Q: What is the starting design, and how does it sit on its target?

A: It is a 66-residue minibinder against a bacterial acyltransferase. All structures and effects on binding here are computed predictions, not measurements.

Q: The target sequence is MFLVPPPLRHGRGLVYITNHVIARILFSRIRLWWYRRVMRFEIGQHSSILTDFKVAQMSNLTIGDHTVINNSCRFDNRFPIRLGNNVSITYGAMILTKGHDMDSPDFRTQGAPVTVDDYAWICANAIILPGVSIGKGTVVLTGSVVTRDVPPFHVVGGNPAVFVRERSRDLQYSLHFDPWVPFFG

The starting binder is DEEAMEELMAKILDVVANAKTEEEVRERFEELREFAKEKGIDPAEARELLEAFKEFTIRQVKERQQ

In silico complex, binder last:
Amino acid sequence: MFLVPPPLRHGRGLVYITNHVIARILFSRIRLWWYRRVMRFEIGQHSSILTDFKVAQMSNLTIGDHTVINNSCRFDNRFPIRLGNNVSITYGAMILTKGHDMDSPDFRTQGAPVTVDDYAWICANAIILPGVSIGKGTVVLTGSVVTRDVPPFHVVGGNPAVFVRERSRDLQYSLHFDPWVPFFG
Amino acid sequence: DEEAMEELMAKILDVVANAKTEEEVRERFEELREFAKEKGIDPAEARELLEAFKEFTIRQVKERQQ
């Protein structure tokens, strides 16, 4: 990227600036510009990333249209994270893509991408583990830890998250963020 | 305007990467404030962006001296 001076081209400095400077900037237009142009995240139309968002590296993040990532979310995007359209990630949620094999004699690193399909609703402080696919329209209840794929239109909760009930399939909403930044959220 | 923001950010990152003293940082960021004004960047957005990066850069320069 031509705007990045040579000392910062390795990306670690940019991640540090992202997590410690950009995340605290209150004007959403500046944050989204930085995420798209400097961090090279793919972010669709009418989508928002609120304050205190932290990431692990440049790239490896794709966000569809009308998707909202609320305050204080943390994505370990060392493997790809894909969010569909009309996805709601509520404050404090985490998505993890990397860890270690517990049975490895060498403490081997392993990782896998995470996918969250359209209309999924990841509630506050939920944690999604590496390699999980969250189906369309799924609700992950507050504080849940999702360890396995979740079928479409399920509501899951707990640690580990288990099936609670089905969600209505009649989902016709279009998410958007209030045009005025929720007071510096 | 996207192009003005790109120019401003490129200049900001140049200061972050290359300034060596607090005095230099403050001088460079004052110049950037005038640049943003001349380019018509929204004053409130420019002020927040420049203050955030100035504060960060001064902290980094001071830490390198310790």

Which residues meet?

A: On the binder's first helix, Glu2, Met5, Glu6 and Met9 gather around target Trp33, while Leu13 and Ala17 reach the stretch from target Pro5 to Leu8. Its third helix runs along target Tyr16 to Ile30. Swaps below are always in the binder, and the residues they touch are the target's.

Q: Phe56 rests on Tyr16, Ile17 and Val21. Does Phe56Leu help or hurt binding?

A: It is predicted to hurt. Leucine keeps those neighbours, but binder Glu48 loses its hydrogen bond to the Phe27 backbone. A flat ring may cover this patch better.

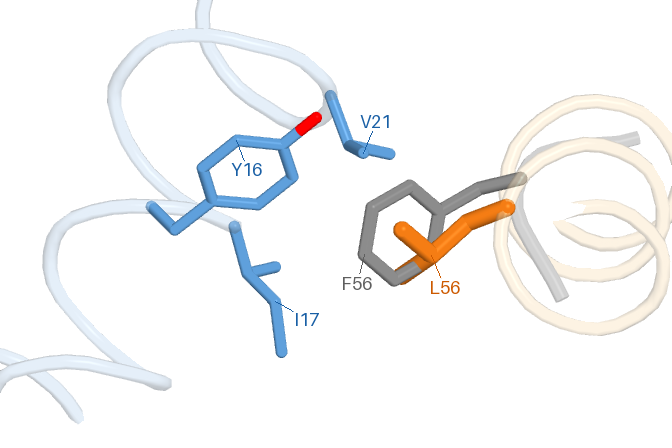
Phe56Leu beside target Tyr16, Ile17 and Val21, with the old side chain gray, the new one orange and target residues blue. The close-ups each come from a single predicted structure, whose polar contacts are dashed; the text follows the consensus of the predictions, so the two can differ.

Q: Glu48 lies against Ile25, Leu26 and Phe27, hydrogen bonding to the backbone of the last two. What does Glu48Asn do?

A: It strengthens predicted binding and becomes the baseline. Asparagine still touches Leu26 and Phe27, keeping only the Leu26 bond, and binder Met5 gains Ile30. A short, neutral amide probably suits this greasy loop better than a charge.

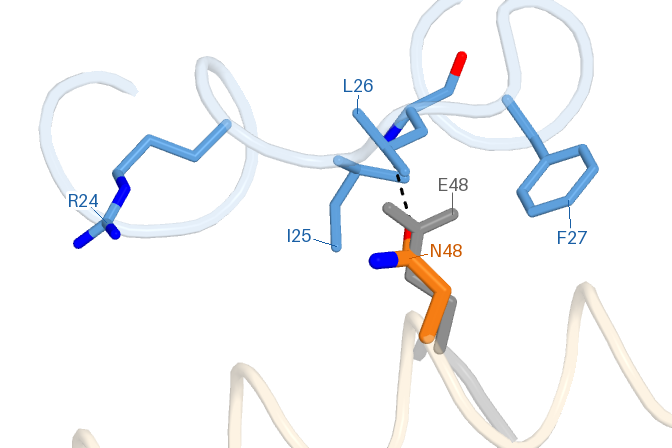
Glu48Asn beside target Arg24, Ile25, Leu26 and Phe27.

Q: Leu49 touches Ile30, and Phe53 touches Ile17, Val21 and Ile22. Could Leu49Gly with Phe53Met boost affinity?

A: No, predicted affinity falls sharply, and no reliable bound arrangement emerges. Losing a side chain and a ring together plausibly hollows out the hydrophobic contact.

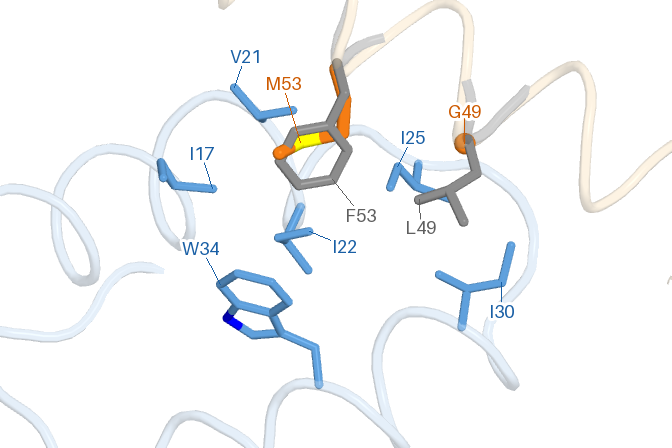
Leu49Gly and Phe53Met near target Ile17, Val21, Ile22 and Ile30.

Q: Glu6 touches Trp33, and Met9 touches Phe2, Trp33 and Trp34. Is binding better after Glu6Leu with Met9Lys?

A: No, it is predicted to be far worse, with the binder's placement uncertain. Burying lysine's charge among aromatic rings is a likely cause, though the swaps cannot be separated.

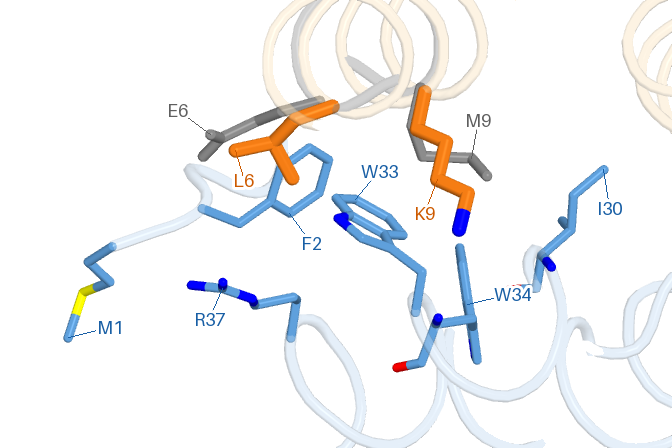
Glu6Leu and Met9Lys, overlaid on the baseline's pose, near target Phe2, Trp33 and Trp34.

Q: Leu13 nestles among Phe2, Pro5, Leu8 and Trp34, and Leu49 meets Ile30. With Leu13Met and Leu49Gln, does binding drop?

A: Yes, steeply in the prediction, which finds no convincing way to dock the binder. One leucine becomes more flexible and the other polar, possibly loosening both helices' grip.

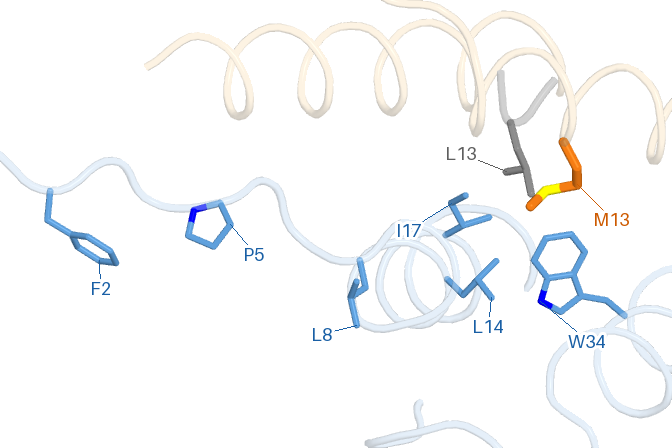
Leu13Met near target Phe2, Pro5, Leu8 and Trp34.

Q: Glu45 touches Phe27 and Ile30 and forms a salt bridge with Arg29, while Phe56 covers Tyr16, Ile17 and Val21. Does Glu45Lys with Phe56Tyr help or hurt?

A: The pair is expected to hurt. Tyrosine keeps the same partners, but lysine retains only Phe27. Replacing the salt bridge with like charges probably contributes.

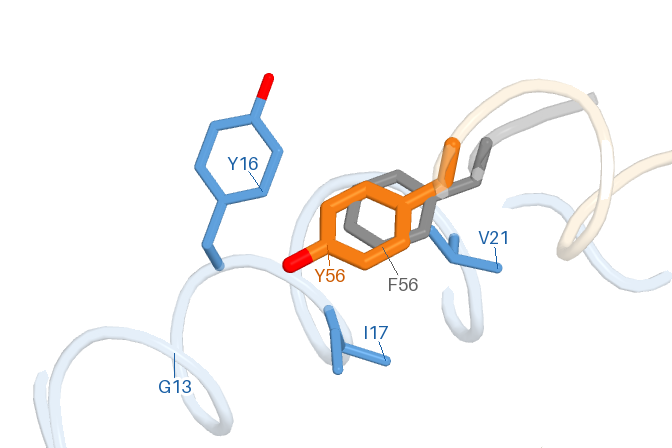
Phe56Tyr beside target Tyr16, Ile17 and Val21.

Q: Gln60 only grazes Tyr16. What does Gln60Glu do?

A: Nothing notable: predicted binding holds steady, and the baseline stays. Glutamate is just as peripheral, so its charge seems to matter little.

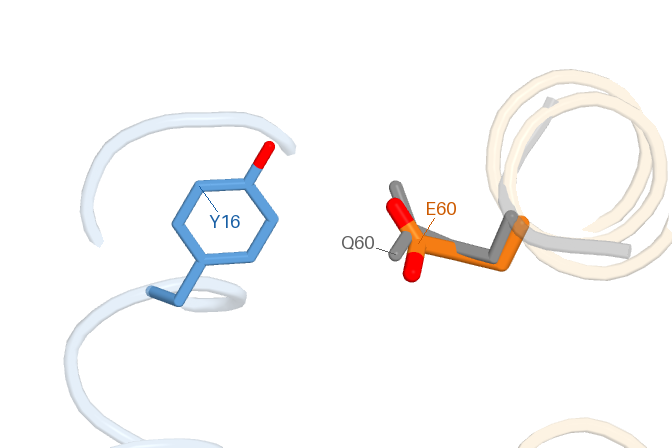
Gln60Glu near target Tyr16.

Q: Phe53 sits against Ile17, Val21 and Ile22. Could Phe53Tyr raise affinity?

A: No, the computed loss is large. The ring keeps its neighbours, while binder Ala17 loses Pro5. The added hydroxyl likely fits poorly among side chains that offer it no hydrogen bond.

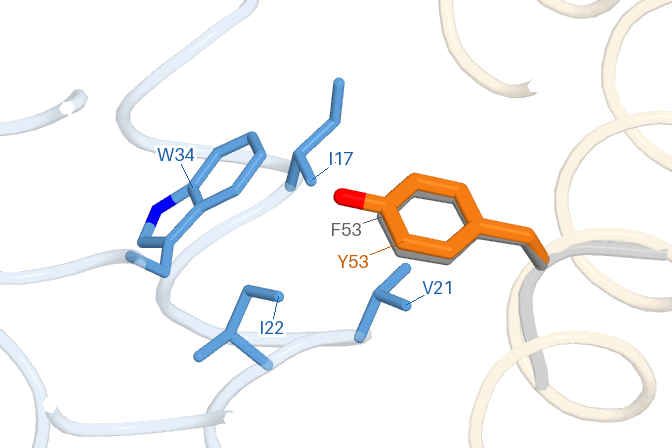
Phe53Tyr among target Ile17, Val21, Ile22 and Trp34.

Q: Glu6 leans on Trp33, and Glu45 meets Phe27, Arg29 and Ile30. Is binding better with Glu6Gln and Glu45Pro?

A: No, it is modelled as much worse. Glutamine adds contact with Phe2, but proline touches only Phe27. The lost salt bridge, or proline's strain on the helix, could be responsible.

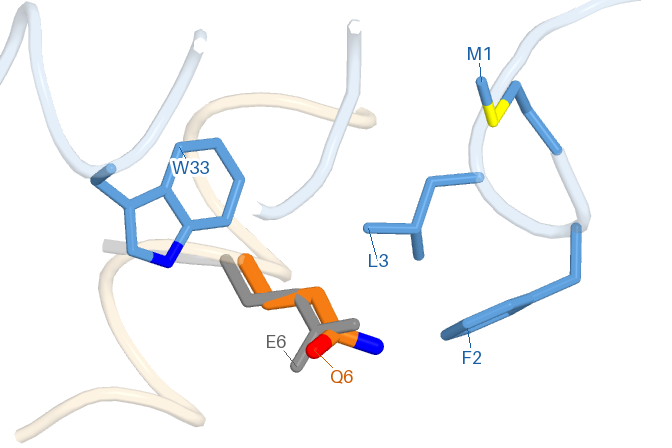
Glu6Gln near target Phe2 and Trp33.

Q: Leu13 contacts Phe2, Pro5, Leu8 and Trp34, and Phe56 contacts Tyr16, Ile17 and Val21. Does binding drop with Leu13Ile and Phe56Trp?

A: Yes, predicted binding drops. Isoleucine loses Leu8 and tryptophan loses Tyr16. Both remain hydrophobic, suggesting that shape matters at one or both sites.

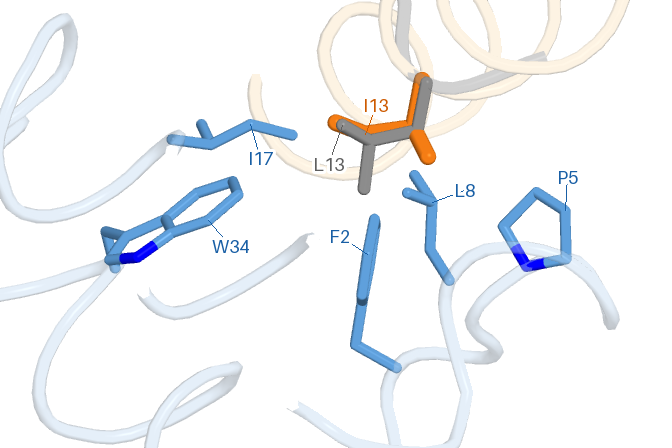
Leu13Ile near target Phe2, Pro5, Leu8 and Trp34.

Q: Leu49 rests on Ile30. Does Leu49Tyr alone help or hurt?

A: It hurts, by prediction. Tyrosine reaches Ile25 as well as Ile30, and binder Glu2 gains Trp33, so contacts do not explain the loss. The site may prefer a moderately sized, nonpolar side chain.

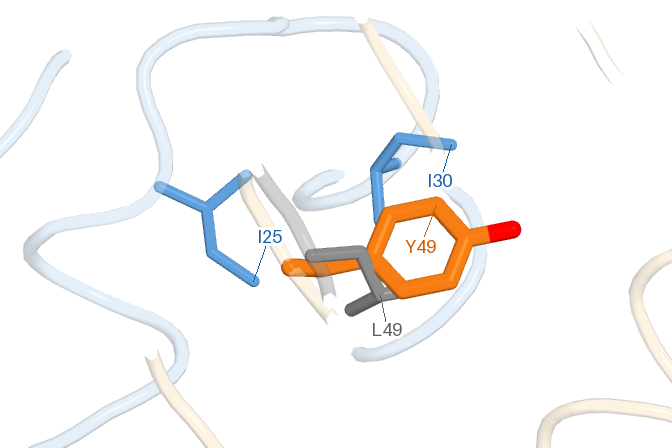
Leu49Tyr beside target Ile25 and Ile30.

Q: Glu6 touches Trp33, while Ala52 hardly reaches Val21 and Ile25. What do Glu6Gly and Ala52Leu do together?

A: They strengthen computed binding, and this candidate becomes the baseline. Leucine settles against Arg24 and Ile25, glycine only skims Phe2 and Trp33, and binder Glu2 gains a salt bridge to Arg37. Leucine may fill a gap while glycine makes room, but neither can be credited alone.

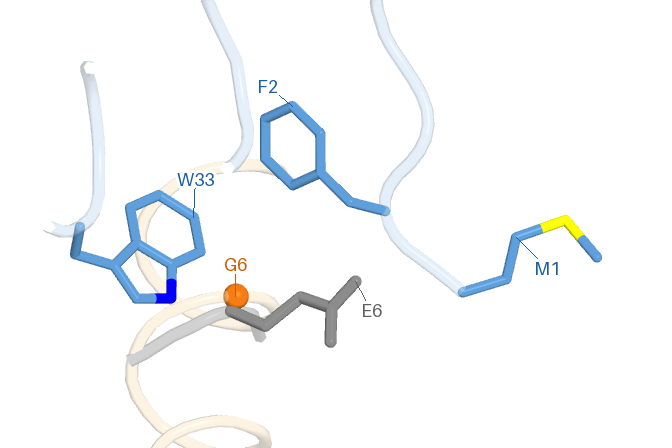
Glu6Gly near target Phe2 and Trp33.

Q: Leu49 meets Ile30, and Glu55 forms a salt bridge with Arg24. Could Leu49Gln with Glu55Asp boost binding?

A: No, it is expected to reduce binding. Glutamine touches Ile25 and Ile30, while aspartate has no lasting contact. Aspartate is probably too short for Arg24, and a polar amide may sit poorly between isoleucines.

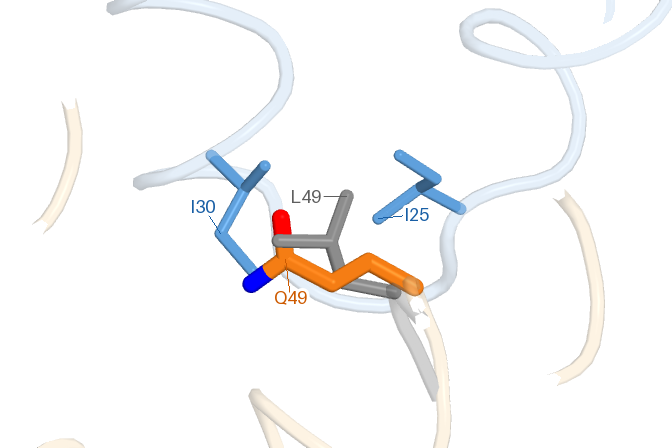
Leu49Gln beside target Ile25 and Ile30.

Q: Asp14 brushes Pro5, and Asn48 touches Leu26 and Phe27, bonding to the Leu26 backbone. Is binding better after Asp14Trp with Asn48Gln?

A: No, the prediction is worse. Tryptophan lies on Pro5 and Pro6, and glutamine adds Ile25 and a hydrogen bond to the Arg24 backbone. These gains leave the decline unexplained.

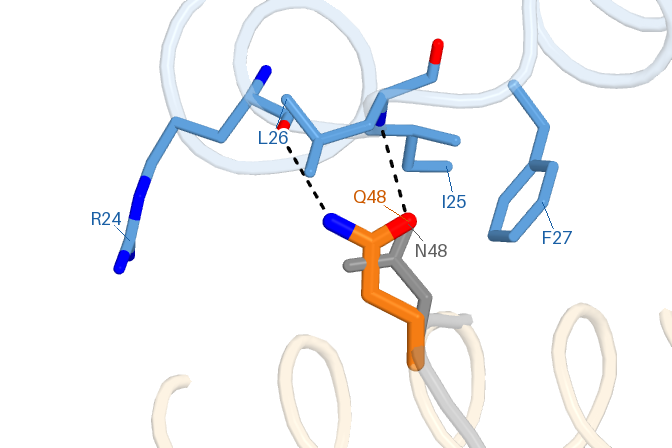
Asn48Gln beside target Arg24, Ile25, Leu26 and Phe27.

Q: Glu2 hydrogen bonds to Trp33 and pairs with Arg37. Does binding drop with Glu2Asp?

A: No, predicted binding holds, and the baseline is unchanged. Aspartate keeps both interactions, so either acid's length appears sufficient.

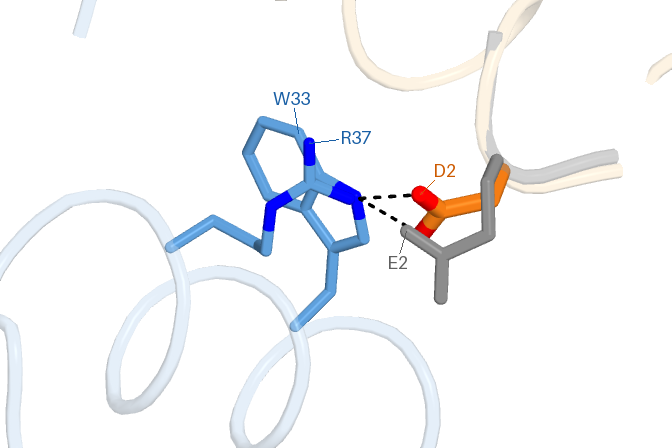
Glu2Asp beside target Trp33 and Arg37.

Q: Asn18 has no consistent target contact. Does Asn18Tyr help or hurt?

A: Neither, as modelled, so it is not kept. Tyrosine lies against Pro5 and Pro7, and binder Ala17 gains Leu8. Contact at this edge apparently adds little.

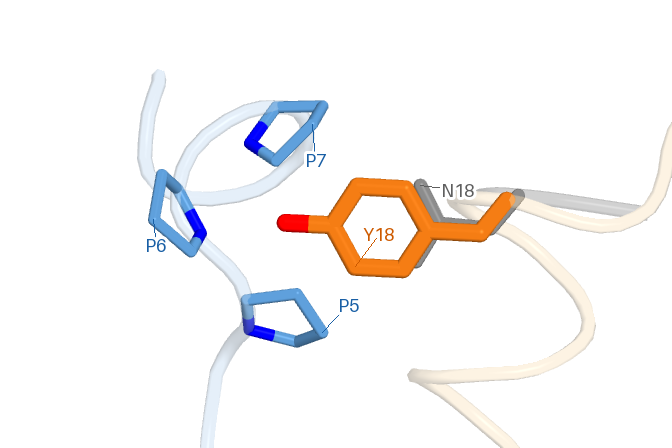
Asn18Tyr near target Pro5, Pro6 and Pro7.

Q: Ala10 lightly touches Phe2 and Leu3. What does Ala10Arg do?

A: Predicted binding stays level, and the swap is not carried forward. Arginine rests on Phe2, perhaps leaving its charge in solvent.

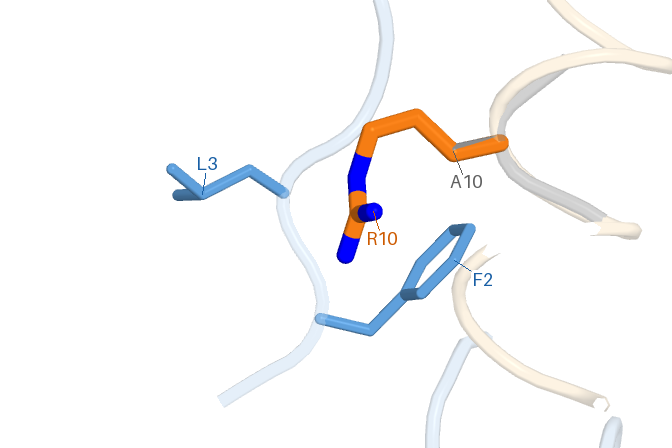
Ala10Arg near target Phe2 and Leu3.

Q: Which design comes out best?

A: The one carrying Glu6Gly, Glu48Asn and Ala52Leu, which has a confidently modelled interface and better predicted binding than the start.

Its sequence is DEEAMGELMAKILDVVANAKTEEEVRERFEELREFAKEKGIDPAEARNLLELFKEFTIRQVKERQQ

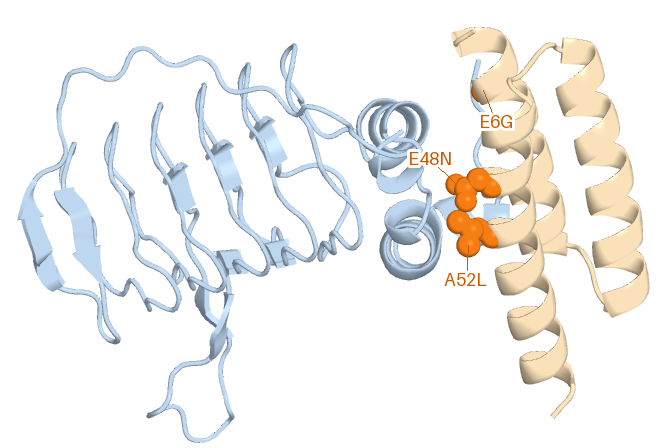
The final complex, with the target pale blue, the binder pale orange and the changes at positions 6, 48 and 52 as orange spheres.

Q: What does this target want from a binder?

A: The predictions favor well-fitted hydrophobic side chains on two helices. On the first, binder Met5, Met9 and Leu13 cover the region around target Phe2, Trp33 and Trp34. On the third, binder Leu49 meets target Ile30, Leu52 meets Arg24 and Ile25, and Phe53 and Phe56 cover Ile17 and Val21. Leu52 is supported only together with Gly6.

Around that core, they favor asparagine at binder position 48 for the target's Leu26 backbone, and acids facing its arginines: either acid at 2 for Arg37, and glutamate at 45 for Arg29 and at 55 for Arg24. The evidence for those two glutamates comes from paired swaps.

The clearest things to avoid are tyrosine at binder position 49 or 53 and leucine at 56, while paired swaps also caution against charge or polarity in the core. Added bulk at 10 or 18 and charge at 60 bring no predicted gain.